Q: Which surface of the bacterial SsrA-binding protein does this 65-residue minibinder cover?

The target is: MNSKKQQGDGEKIVAANRKAFHDYFILERLEVGIALVGSEMRPCREGRVTLKDSYAEEIGGQLWLHDMHIGSNPFSNRMDHEPERKRRLLAHKSEIIKWGYKVRTSSMTIVPLKVYFKNGKVKVELGLAKGKAKYDKREALQKKDAKRDAERELGGRY

The starting binder is: SPEDAFRKYNFTPDQFVVLGEIHRQFGAEFDEIIANAPEDRQDEMLDKVADKYVAKYQAYIRAVQ

Backbone model:
């Protein structure tokens, strides 16, 4: 029995994007459906899904998931999927439009946070993500070190 | 509205500092669970921590608007 792989009676986690929680302020979350093809179902059950570097975007009132990898299915015969194909996400139109406005007006991105089974269907939880204000302290420190080295060469204190 | 979304999520540098402090607390709790919790409980526990900190970000945002 491999009961340790199943979490919660109503939901089974397929993949989680733990990196996104470190890289972004996740300000809102939204459960959506995803349009999968039949060959993708078994790889999803086996946990062969990768979410890092994936993102979603709103185009023309529809929501698309980019760069999610679903492993190939050797048992699908000749109807196997392209692993990183673009996939349509299923949400209420009002939610798609609202998130589209927030992304465009506030320099945010939409990232998948987890993929899971819920009542026999594959669901995706999306995050509305704001990048952290970043300051590259290494560049500032490198500029200080270069200034000290230049002063030393020019006869400054070394 | 677009104006409401713009004002809500376009933070000042001082606001980014406060959000960053909240985020550091979140990262500490997140990392504690990864290090110490049973593997079969981690996903549930991390989800609860994420809910808590999404709520904390939103509470701060409401307070400064």
């Amino acid at each position: 029995m491999n009961s340790k792989k199943q979490q919660g009676d109503g939901e089974k986690i397929v993949a989680a994007n733990r990196k996104a929680f470190h890289d972004y302020f996740i300000l809102e979350r939204l459960e959506v459906g995803i349009a999968l093809v039949g060959s993708e179902m078994r790889p999803c059950r086996e946990g062969r899904v990768t979410l890092k570097d994936s993102y979603a975007e709103e185009i023309g009132g529809q929501l698309w998931l980019h760069d999610m990898h679903i492993g190939s299915n050797p048992f699908s015969n000749r109807m196997d999927h392209e692993p990183e194909r673009k996939r349509r996400l299923l949400a209420h139109k009002s939610e798609i439009i609202k998130w589209g406005y927030k992304v465009r007006t506030s320099s945010m991105t939409i990232v998948p946070l987890k993929v899971y089974f819920k009542n026999g269907k594959v669901k995706v939880e999306l995050g509305l993500a704001k990048g952290k204000a970043k300051y590259d302290k290494r560049e500032a420190l490198q500029k200080k070190d270069a200034k000290r080295d230049a002063e030393r060469e020019l006869g400054g204190r070394y | 509205s677009p104006e409401d979304a713009f004002r809500k999520y376009n933070f000042t540098p001082d606001q980014f500092v406060v959000l960053g402090e909240i985020h550091r607390q979140f990262g500490a709790e997140f990392d504690e669970i990864i290090a110490n919790a049973p593997e079969d409980r981690q996903d549930e526990m991390l989800d609860k921590v994420a809910d808590k900190y999404v709520a904390k970000y939103q509470a701060y945002i409401r307070a400064v608007q």

A: Its three helices cover an aromatic and hydrophobic stretch formed by target Phe21, His22, Phe25 and Leu27, bordered by positively charged Arg18, Arg29 and Lys130. The binder also reaches the target helix bearing Tyr101 and Ser106. All structures here are computed, so every effect on binding is a prediction, not a measurement.

Q: Taking that binder as the reference, what do Gly20Phe and Ile34Glu do?

A: Gly20 only grazes target Phe25, as Ile34 does target Arg18. The modelled interface improves, and both mutations enter the reference. Phe20 lies against target Phe25, Lys132, Tyr135 and Lys137, while Glu34 forms a salt bridge with target Arg18. Added packing, complementary charge or both could be responsible.

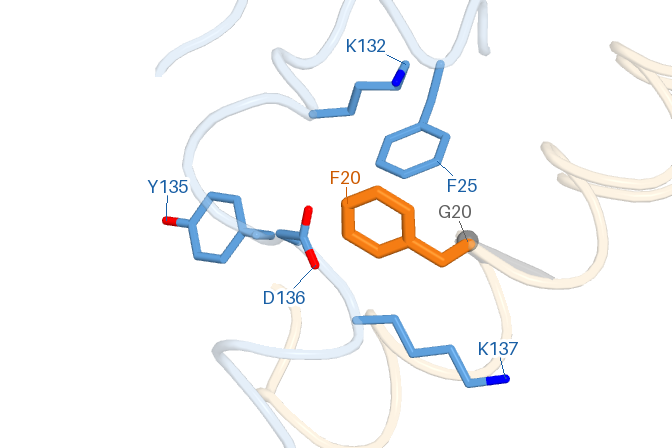
Gly20Phe, with the old residue gray and the new one orange, beside target Phe25, Lys132 and Tyr135 in blue. Throughout, dashed lines are the polar contacts of just the one model drawn; a bond that most other predictions lack is treated as absent in the text.

Q: What about Leu19Phe with Phe20Ala?

A: Both existing side chains rest on target Phe25. This candidate scores far below the reference, and the model cannot place it reliably. A ring at position 19 may crowd the interface, though the simultaneous loss of Phe20 clouds the cause.

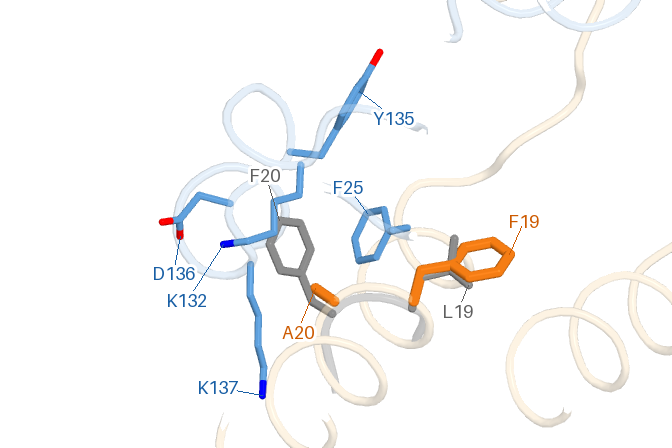
Leu19Phe and Phe20Ala near target Phe25, Lys132 and Tyr135.

Q: How do Phe6Asn, Phe16Leu and Glu34Met fare?

A: Phe6 touches target Thr105, Phe16 meets target Phe25, Lys130 and Tyr135, and Glu34 pairs with target Arg18. The calculation strongly disfavors the candidate. Asn6 has no lasting contact, Leu16 keeps only Tyr135, and Met34 touches Arg18 without balancing its charge. Each loss could contribute.

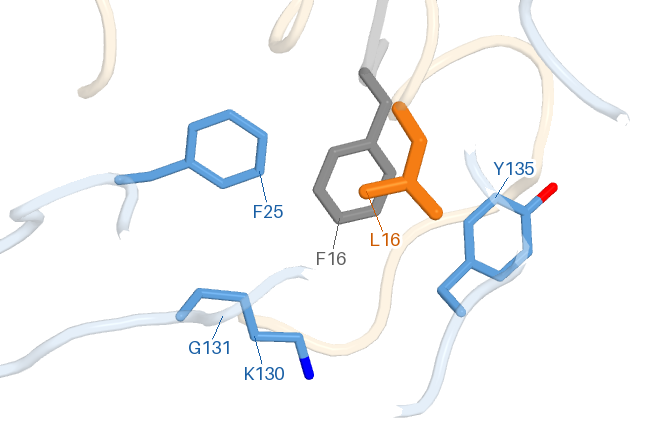
Phe16Leu beside target Phe25, Lys130 and Tyr135.

Q: And Phe6His, Leu19Tyr and Phe30Trp?

A: Phe6 sits on target Thr105, Leu19 on target Phe25, and Phe30 on target Arg18 and Phe21. By the model, this candidate is much less likely to bind. Its placement is uncertain, perhaps because the larger rings at 19 and 30 lack room.

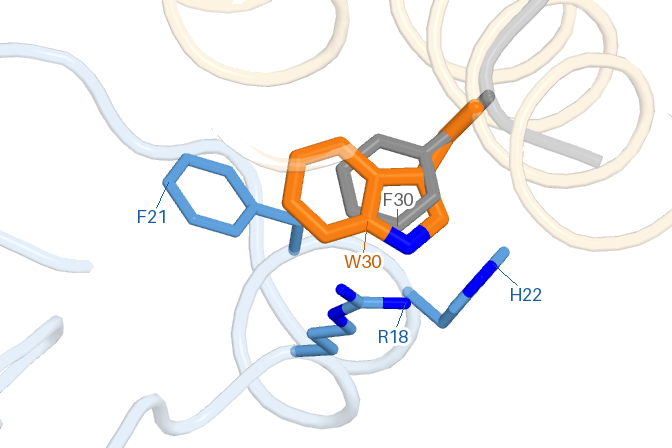
Phe30Trp with target Arg18, Phe21 and His22.

Q: What happens with Ala5Tyr and Val17Gln?

A: Ala5 touches target Lys102 and has a backbone hydrogen bond to target Ser106, while Val17 meets target Ala140. The result is a far poorer predicted binder, with no dependable bound arrangement. Tyrosine may be too bulky for the alanine's space, but its effect is not isolated.

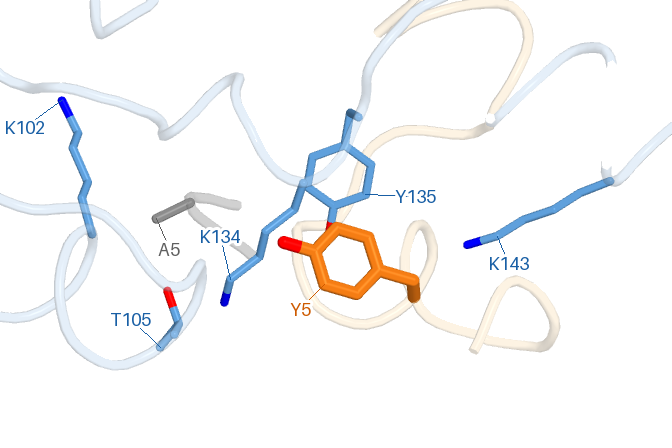
Ala5Tyr near target Lys102 and Thr105.

Q: How does the model treat Pro2Ser, Pro13Ala and Gln58Arg?

A: Pro2 leans on target Tyr101, Pro13 has no consistent partner, and Gln58 hydrogen-bonds to the backbone of target Leu27. The modelled interface deteriorates sharply. Arg58 keeps that bond and adds a salt bridge to target Glu28, and Ala13 reaches target Lys143. However, Ser2 leaves Tyr101, and binder Asn10 loses its hydrogen bond to target Ser106. These mixed changes do not explain so large a drop.

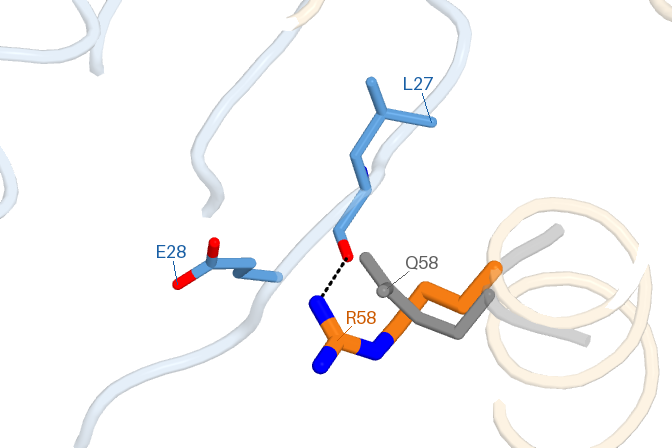
Gln58Arg beside target Leu27 and Glu28.

Q: What follows from Asp14Trp and Leu46Gln?

A: Asp14 has no regular contact with the target, whereas Leu46 rests against target Arg18. The candidate is heavily disfavored by the calculation and yields no trustworthy complex. Replacing leucine with a polar amide may weaken packing, or the tryptophan may get in the way.

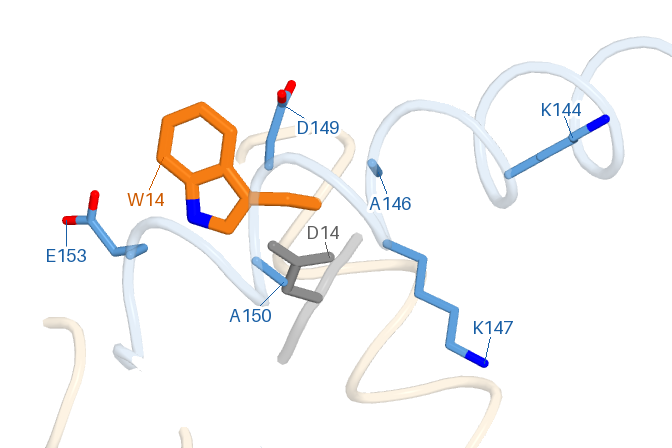
Asp14Trp with target Lys147, Ala150 and Glu153.

Q: Suppose the mutations are Phe20Asn and Leu46Tyr?

A: Phe20 spans target Phe25, Lys132, Tyr135 and Lys137, and Leu46 adjoins target Arg18. This pair scores below the reference. Asn20 retains only Phe25. Tyr46 still touches Arg18, but binder Phe30, Glu34 and Gln42 all lose their interactions with that arginine, suggesting that the ring disturbs the network around it.

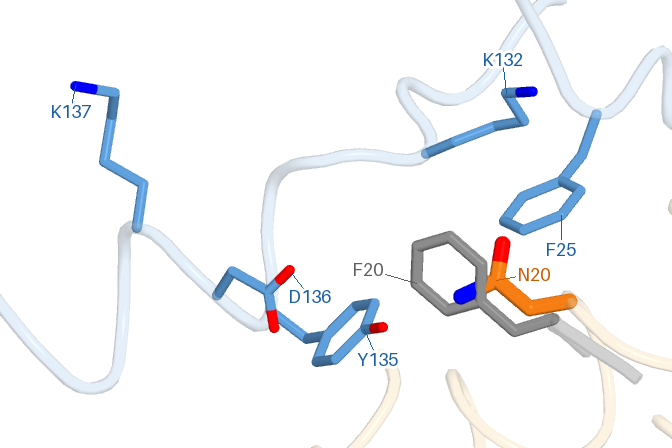
Phe20Asn near target Phe25, Lys132 and Tyr135.

Q: What of Phe6Asp, Glu34Asp and Ile61Arg?

A: Phe6 contacts target Thr105, Glu34 bridges to target Arg18, and Ile61 just brushes target Leu27. Binding becomes far less likely, by the model, and no clear docking emerges. Charges replace hydrophobic side chains at 6 and 61, and the acid at 34 has less reach, so several causes are plausible.

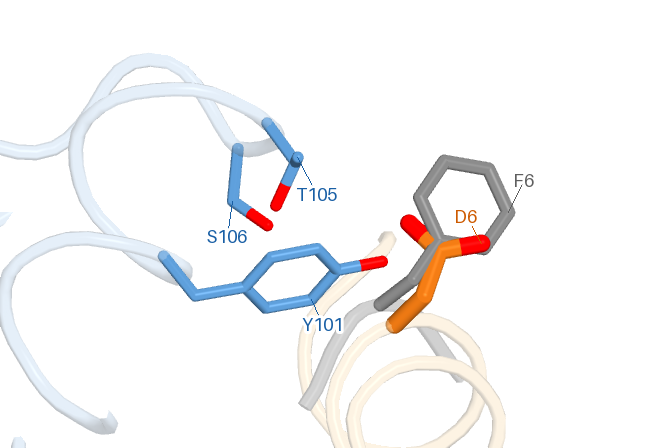
Phe6Asp beside target Tyr101, Thr105 and Ser106.

Q: And Phe6Tyr together with Asp14Ala?

A: Of the old residues, only Phe6 holds a steady contact, with target Thr105. The candidate scores far below the reference. The binder shifts, Tyr6 settles on target Tyr101, and binder Asn10 loses its hydrogen bond to target Ser106, while Ala14 stays unengaged. The added hydroxyl may displace the first helix, though removing the charge at 14 could also matter.

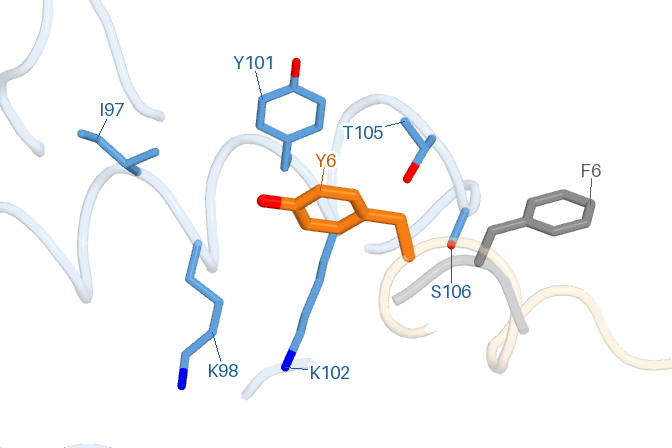
Phe6Tyr among target Tyr101, Lys102, Thr105 and Ser106.

Q: How do Asp14Glu, His23Ile and Phe30Trp compare?

A: Asp14 lacks a firm partner. His23 lies against target His22 and Phe25 and hydrogen-bonds to the His22 backbone, and Phe30 covers target Arg18 and Phe21. This is a much poorer predicted binder, too uncertainly placed to read contacts from. Isoleucine's side chain cannot form that hydrogen bond, and tryptophan may again be oversized.

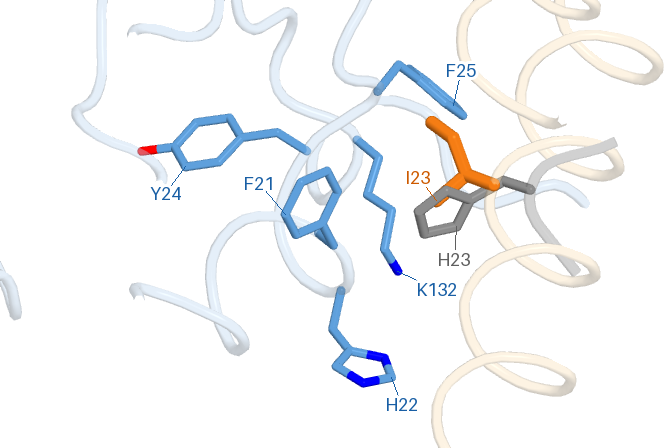
His23Ile with target Phe21, His22 and Phe25.

Q: What does pairing Leu19Tyr with Phe30Ile give?

A: Leu19 and Phe30 cover target Phe25 and Phe21 respectively, with Phe30 also on target Arg18. The calculation strongly disfavors the pair and finds no convincing fit. Every aromatic replacement of Leu19 so far accompanies a large drop, which suggests limited space, although each comes with other mutations.

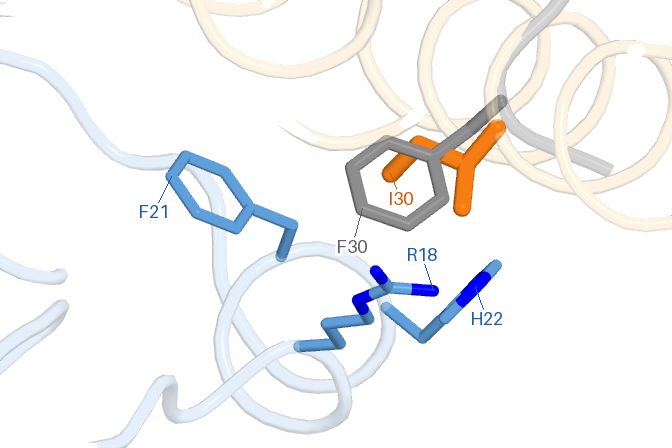
Phe30Ile near target Arg18, Phe21 and His22.

Q: And Phe11Leu with Glu34Trp?

A: Phe11 nestles against target Leu27 and Lys130, and Glu34 offsets the charge of target Arg18. The candidate falls far below the reference, with its position unresolved. Tryptophan cannot supply the salt bridge, and leucine may fill the phenylalanine's space poorly.

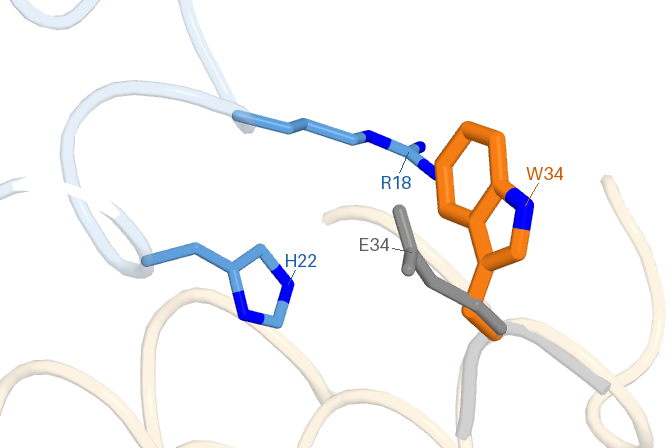
Glu34Trp beside target Arg18 and His22.

Q: What is the effect of Gln58Phe and Arg62Phe?

A: Gln58 bonds to the backbone of target Leu27, while Arg62 has no persistent contact. The model makes this candidate much less likely to bind and offers no reliable geometry. Losing the glutamine's hydrogen bond is one possible cause, and putting hydrophobic rings at polar positions is another.

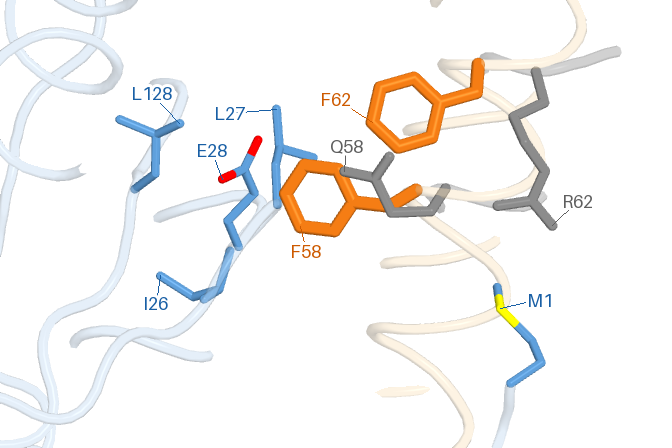
Gln58Phe and Arg62Phe near target Ile26, Leu27 and Glu28.

Q: How about Asn10His and Phe16Leu?

A: Asn10 hydrogen-bonds to target Ser106 and the Thr105 backbone, and Phe16 sits against target Phe25, Lys130 and Tyr135. A far poorer predicted binder results, without a well-defined complex. Histidine may not reproduce asparagine's bonding geometry, and leucine offers less surface than a ring.

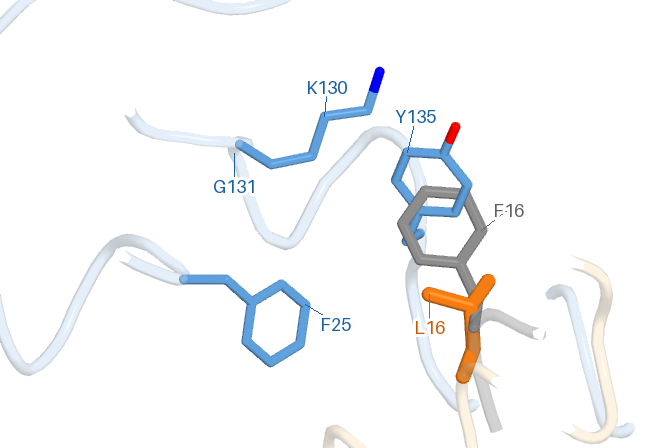
Phe16Leu with target Phe25, Lys130 and Gly131.

Q: Where do Phe20Tyr and Phe30Leu land?

A: Phe20 touches target Phe25, Lys132, Tyr135 and Lys137, and Phe30 touches target Arg18 and Phe21. The candidate scores about level with the reference, which stays in place. Tyr20 keeps only Phe25, Leu30 meets target Phe21 and His22, and binder Leu46 also reaches Phe21. Repacking may compensate, or the wider contacts of Phe20 may be worth little.

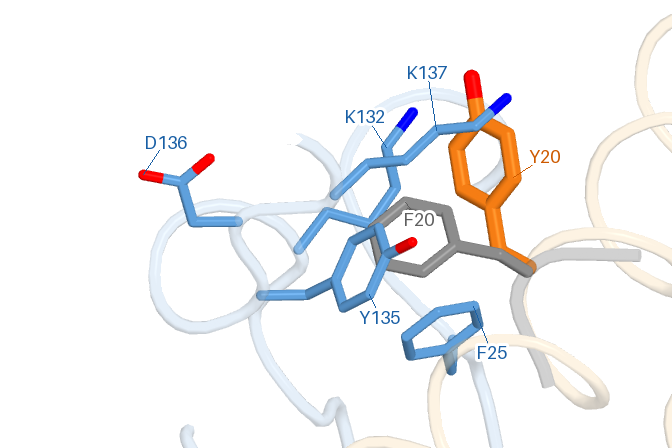
Phe20Tyr beside target Phe25, Tyr135 and Lys137.

Q: What do Phe20Ala, His23Asn and Phe26Gln do together?

A: Phe20 has those same contacts, His23 bonds to the backbone of target His22, and Phe26 rests on target Phe21. The calculation favors this candidate, and all three mutations carry forward. Ala20 hardly reaches target Phe25, and Gln26 stays on Phe21. Asn23 hydrogen-bonds to target Lys132 and to the backbone of target Phe21 and Tyr24, which may explain the gain, though no mutation is isolated. A ring at 20 appears dispensable here, casting more suspicion on Leu19Phe in the earlier pairing with Phe20Ala.

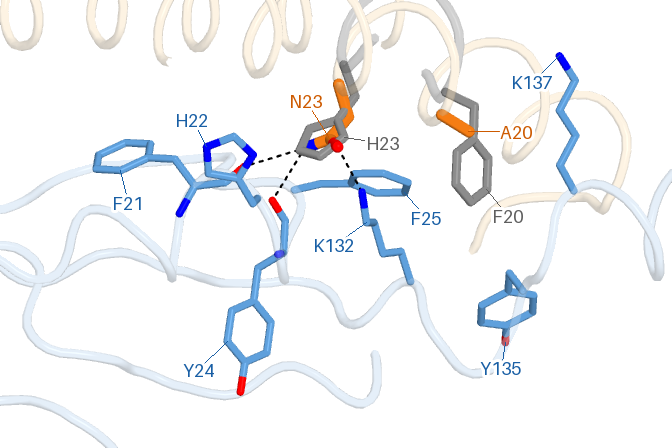
His23Asn and Phe20Ala among target Phe21, Tyr24, Phe25 and Lys132.

Q: From this reference, what about Ser1Val and Phe16Leu?

A: Ser1 skims target Tyr101, and Phe16 still meets target Phe25, Lys130 and Tyr135. The modelled interface deteriorates. Val1 has no stable contact, and Leu16 only grazes Phe25. Binder Pro2 and Ala5 lose contacts while Phe6 and Ile61 gain some. Every candidate containing Leu16 is disfavored, so the missing ring is a likely cause, although it is never changed alone.

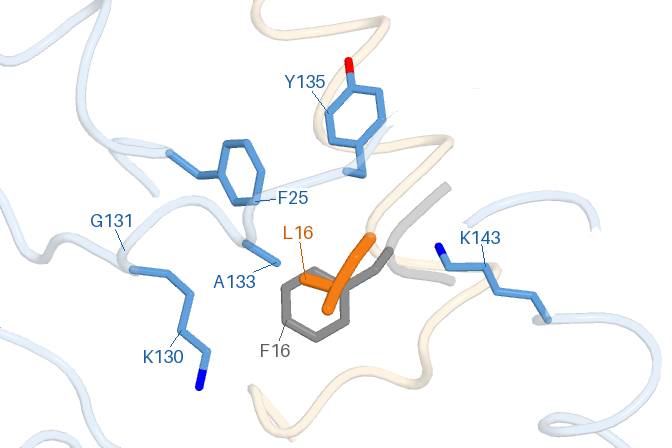
Phe16Leu near target Phe25, Lys130 and Tyr135.

Q: And Asn23His with Gly27Leu?

A: Asn23 bonds to target Lys132 and the backbone of target Phe21 and Tyr24, while Gly27 scarcely meets target His22. This candidate is a better predicted binder and becomes the reference. The restored His23 keeps those backbone bonds and touches target His22, though the hydrogen bond to Lys132 goes. Binder Leu27 also settles against His22, plausibly filling space that glycine leaves empty. The binder shifts as well, with its Asp4, Phe6 and Tyr9 gaining contacts as Pro2 and Ala5 lose theirs, so the benefit may not be purely local.

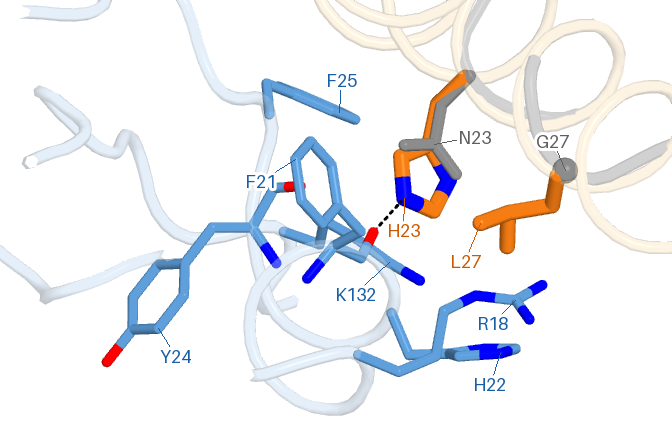
Asn23His and Gly27Leu beside target Phe21, His22, Tyr24 and Phe25.

Q: Which design ranks highest overall?

A: That one, which scores far above the start and differs from it by Gly20Ala, Phe26Gln, Gly27Leu and Ile34Glu.

Its sequence is: SPEDAFRKYNFTPDQFVVLAEIHRQQLAEFDEIEANAPEDRQDEMLDKVADKYVAKYQAYIRAVQ

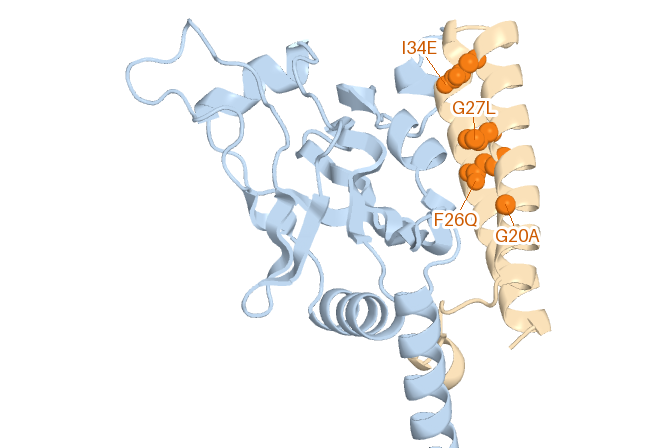
The whole final complex, with the target pale blue, the binder pale orange, and the side chains of binder Ala20, Gln26, Leu27 and Glu34 as orange spheres.

Q: So what does this target want from a binder?

A: The predictions favor a closely fitted hydrophobic center: aromatic rings at binder positions 11 and 16 and leucine at 19, over target Phe25, Leu27 and Lys130. Binder Tyr9 and Tyr57 add to this patch, although neither is varied. Nearby, the preferred design has leucine at 27 against target His22 and phenylalanine at 30 against target Phe21, where leucine also seems tolerable. Binder positions 20 and 26 need not be aromatic.

Around that center, the model favors side chains that hydrogen-bond to the target's backbone: asparagine at 10, histidine or asparagine at 23, and glutamine at 58. Acids complement the positive rim, with binder Asp31 and Glu34 facing target Arg18, and binder Asp47 and Asp51 facing target Arg29.

Because the mutations come in groups, advice on any one position is an inference. With that limit, the predictions favor keeping binder Phe6, Phe16 and Glu34, avoiding rings at 19 and tryptophan at 30, and not trading the backbone-bonding side chains for hydrophobic ones.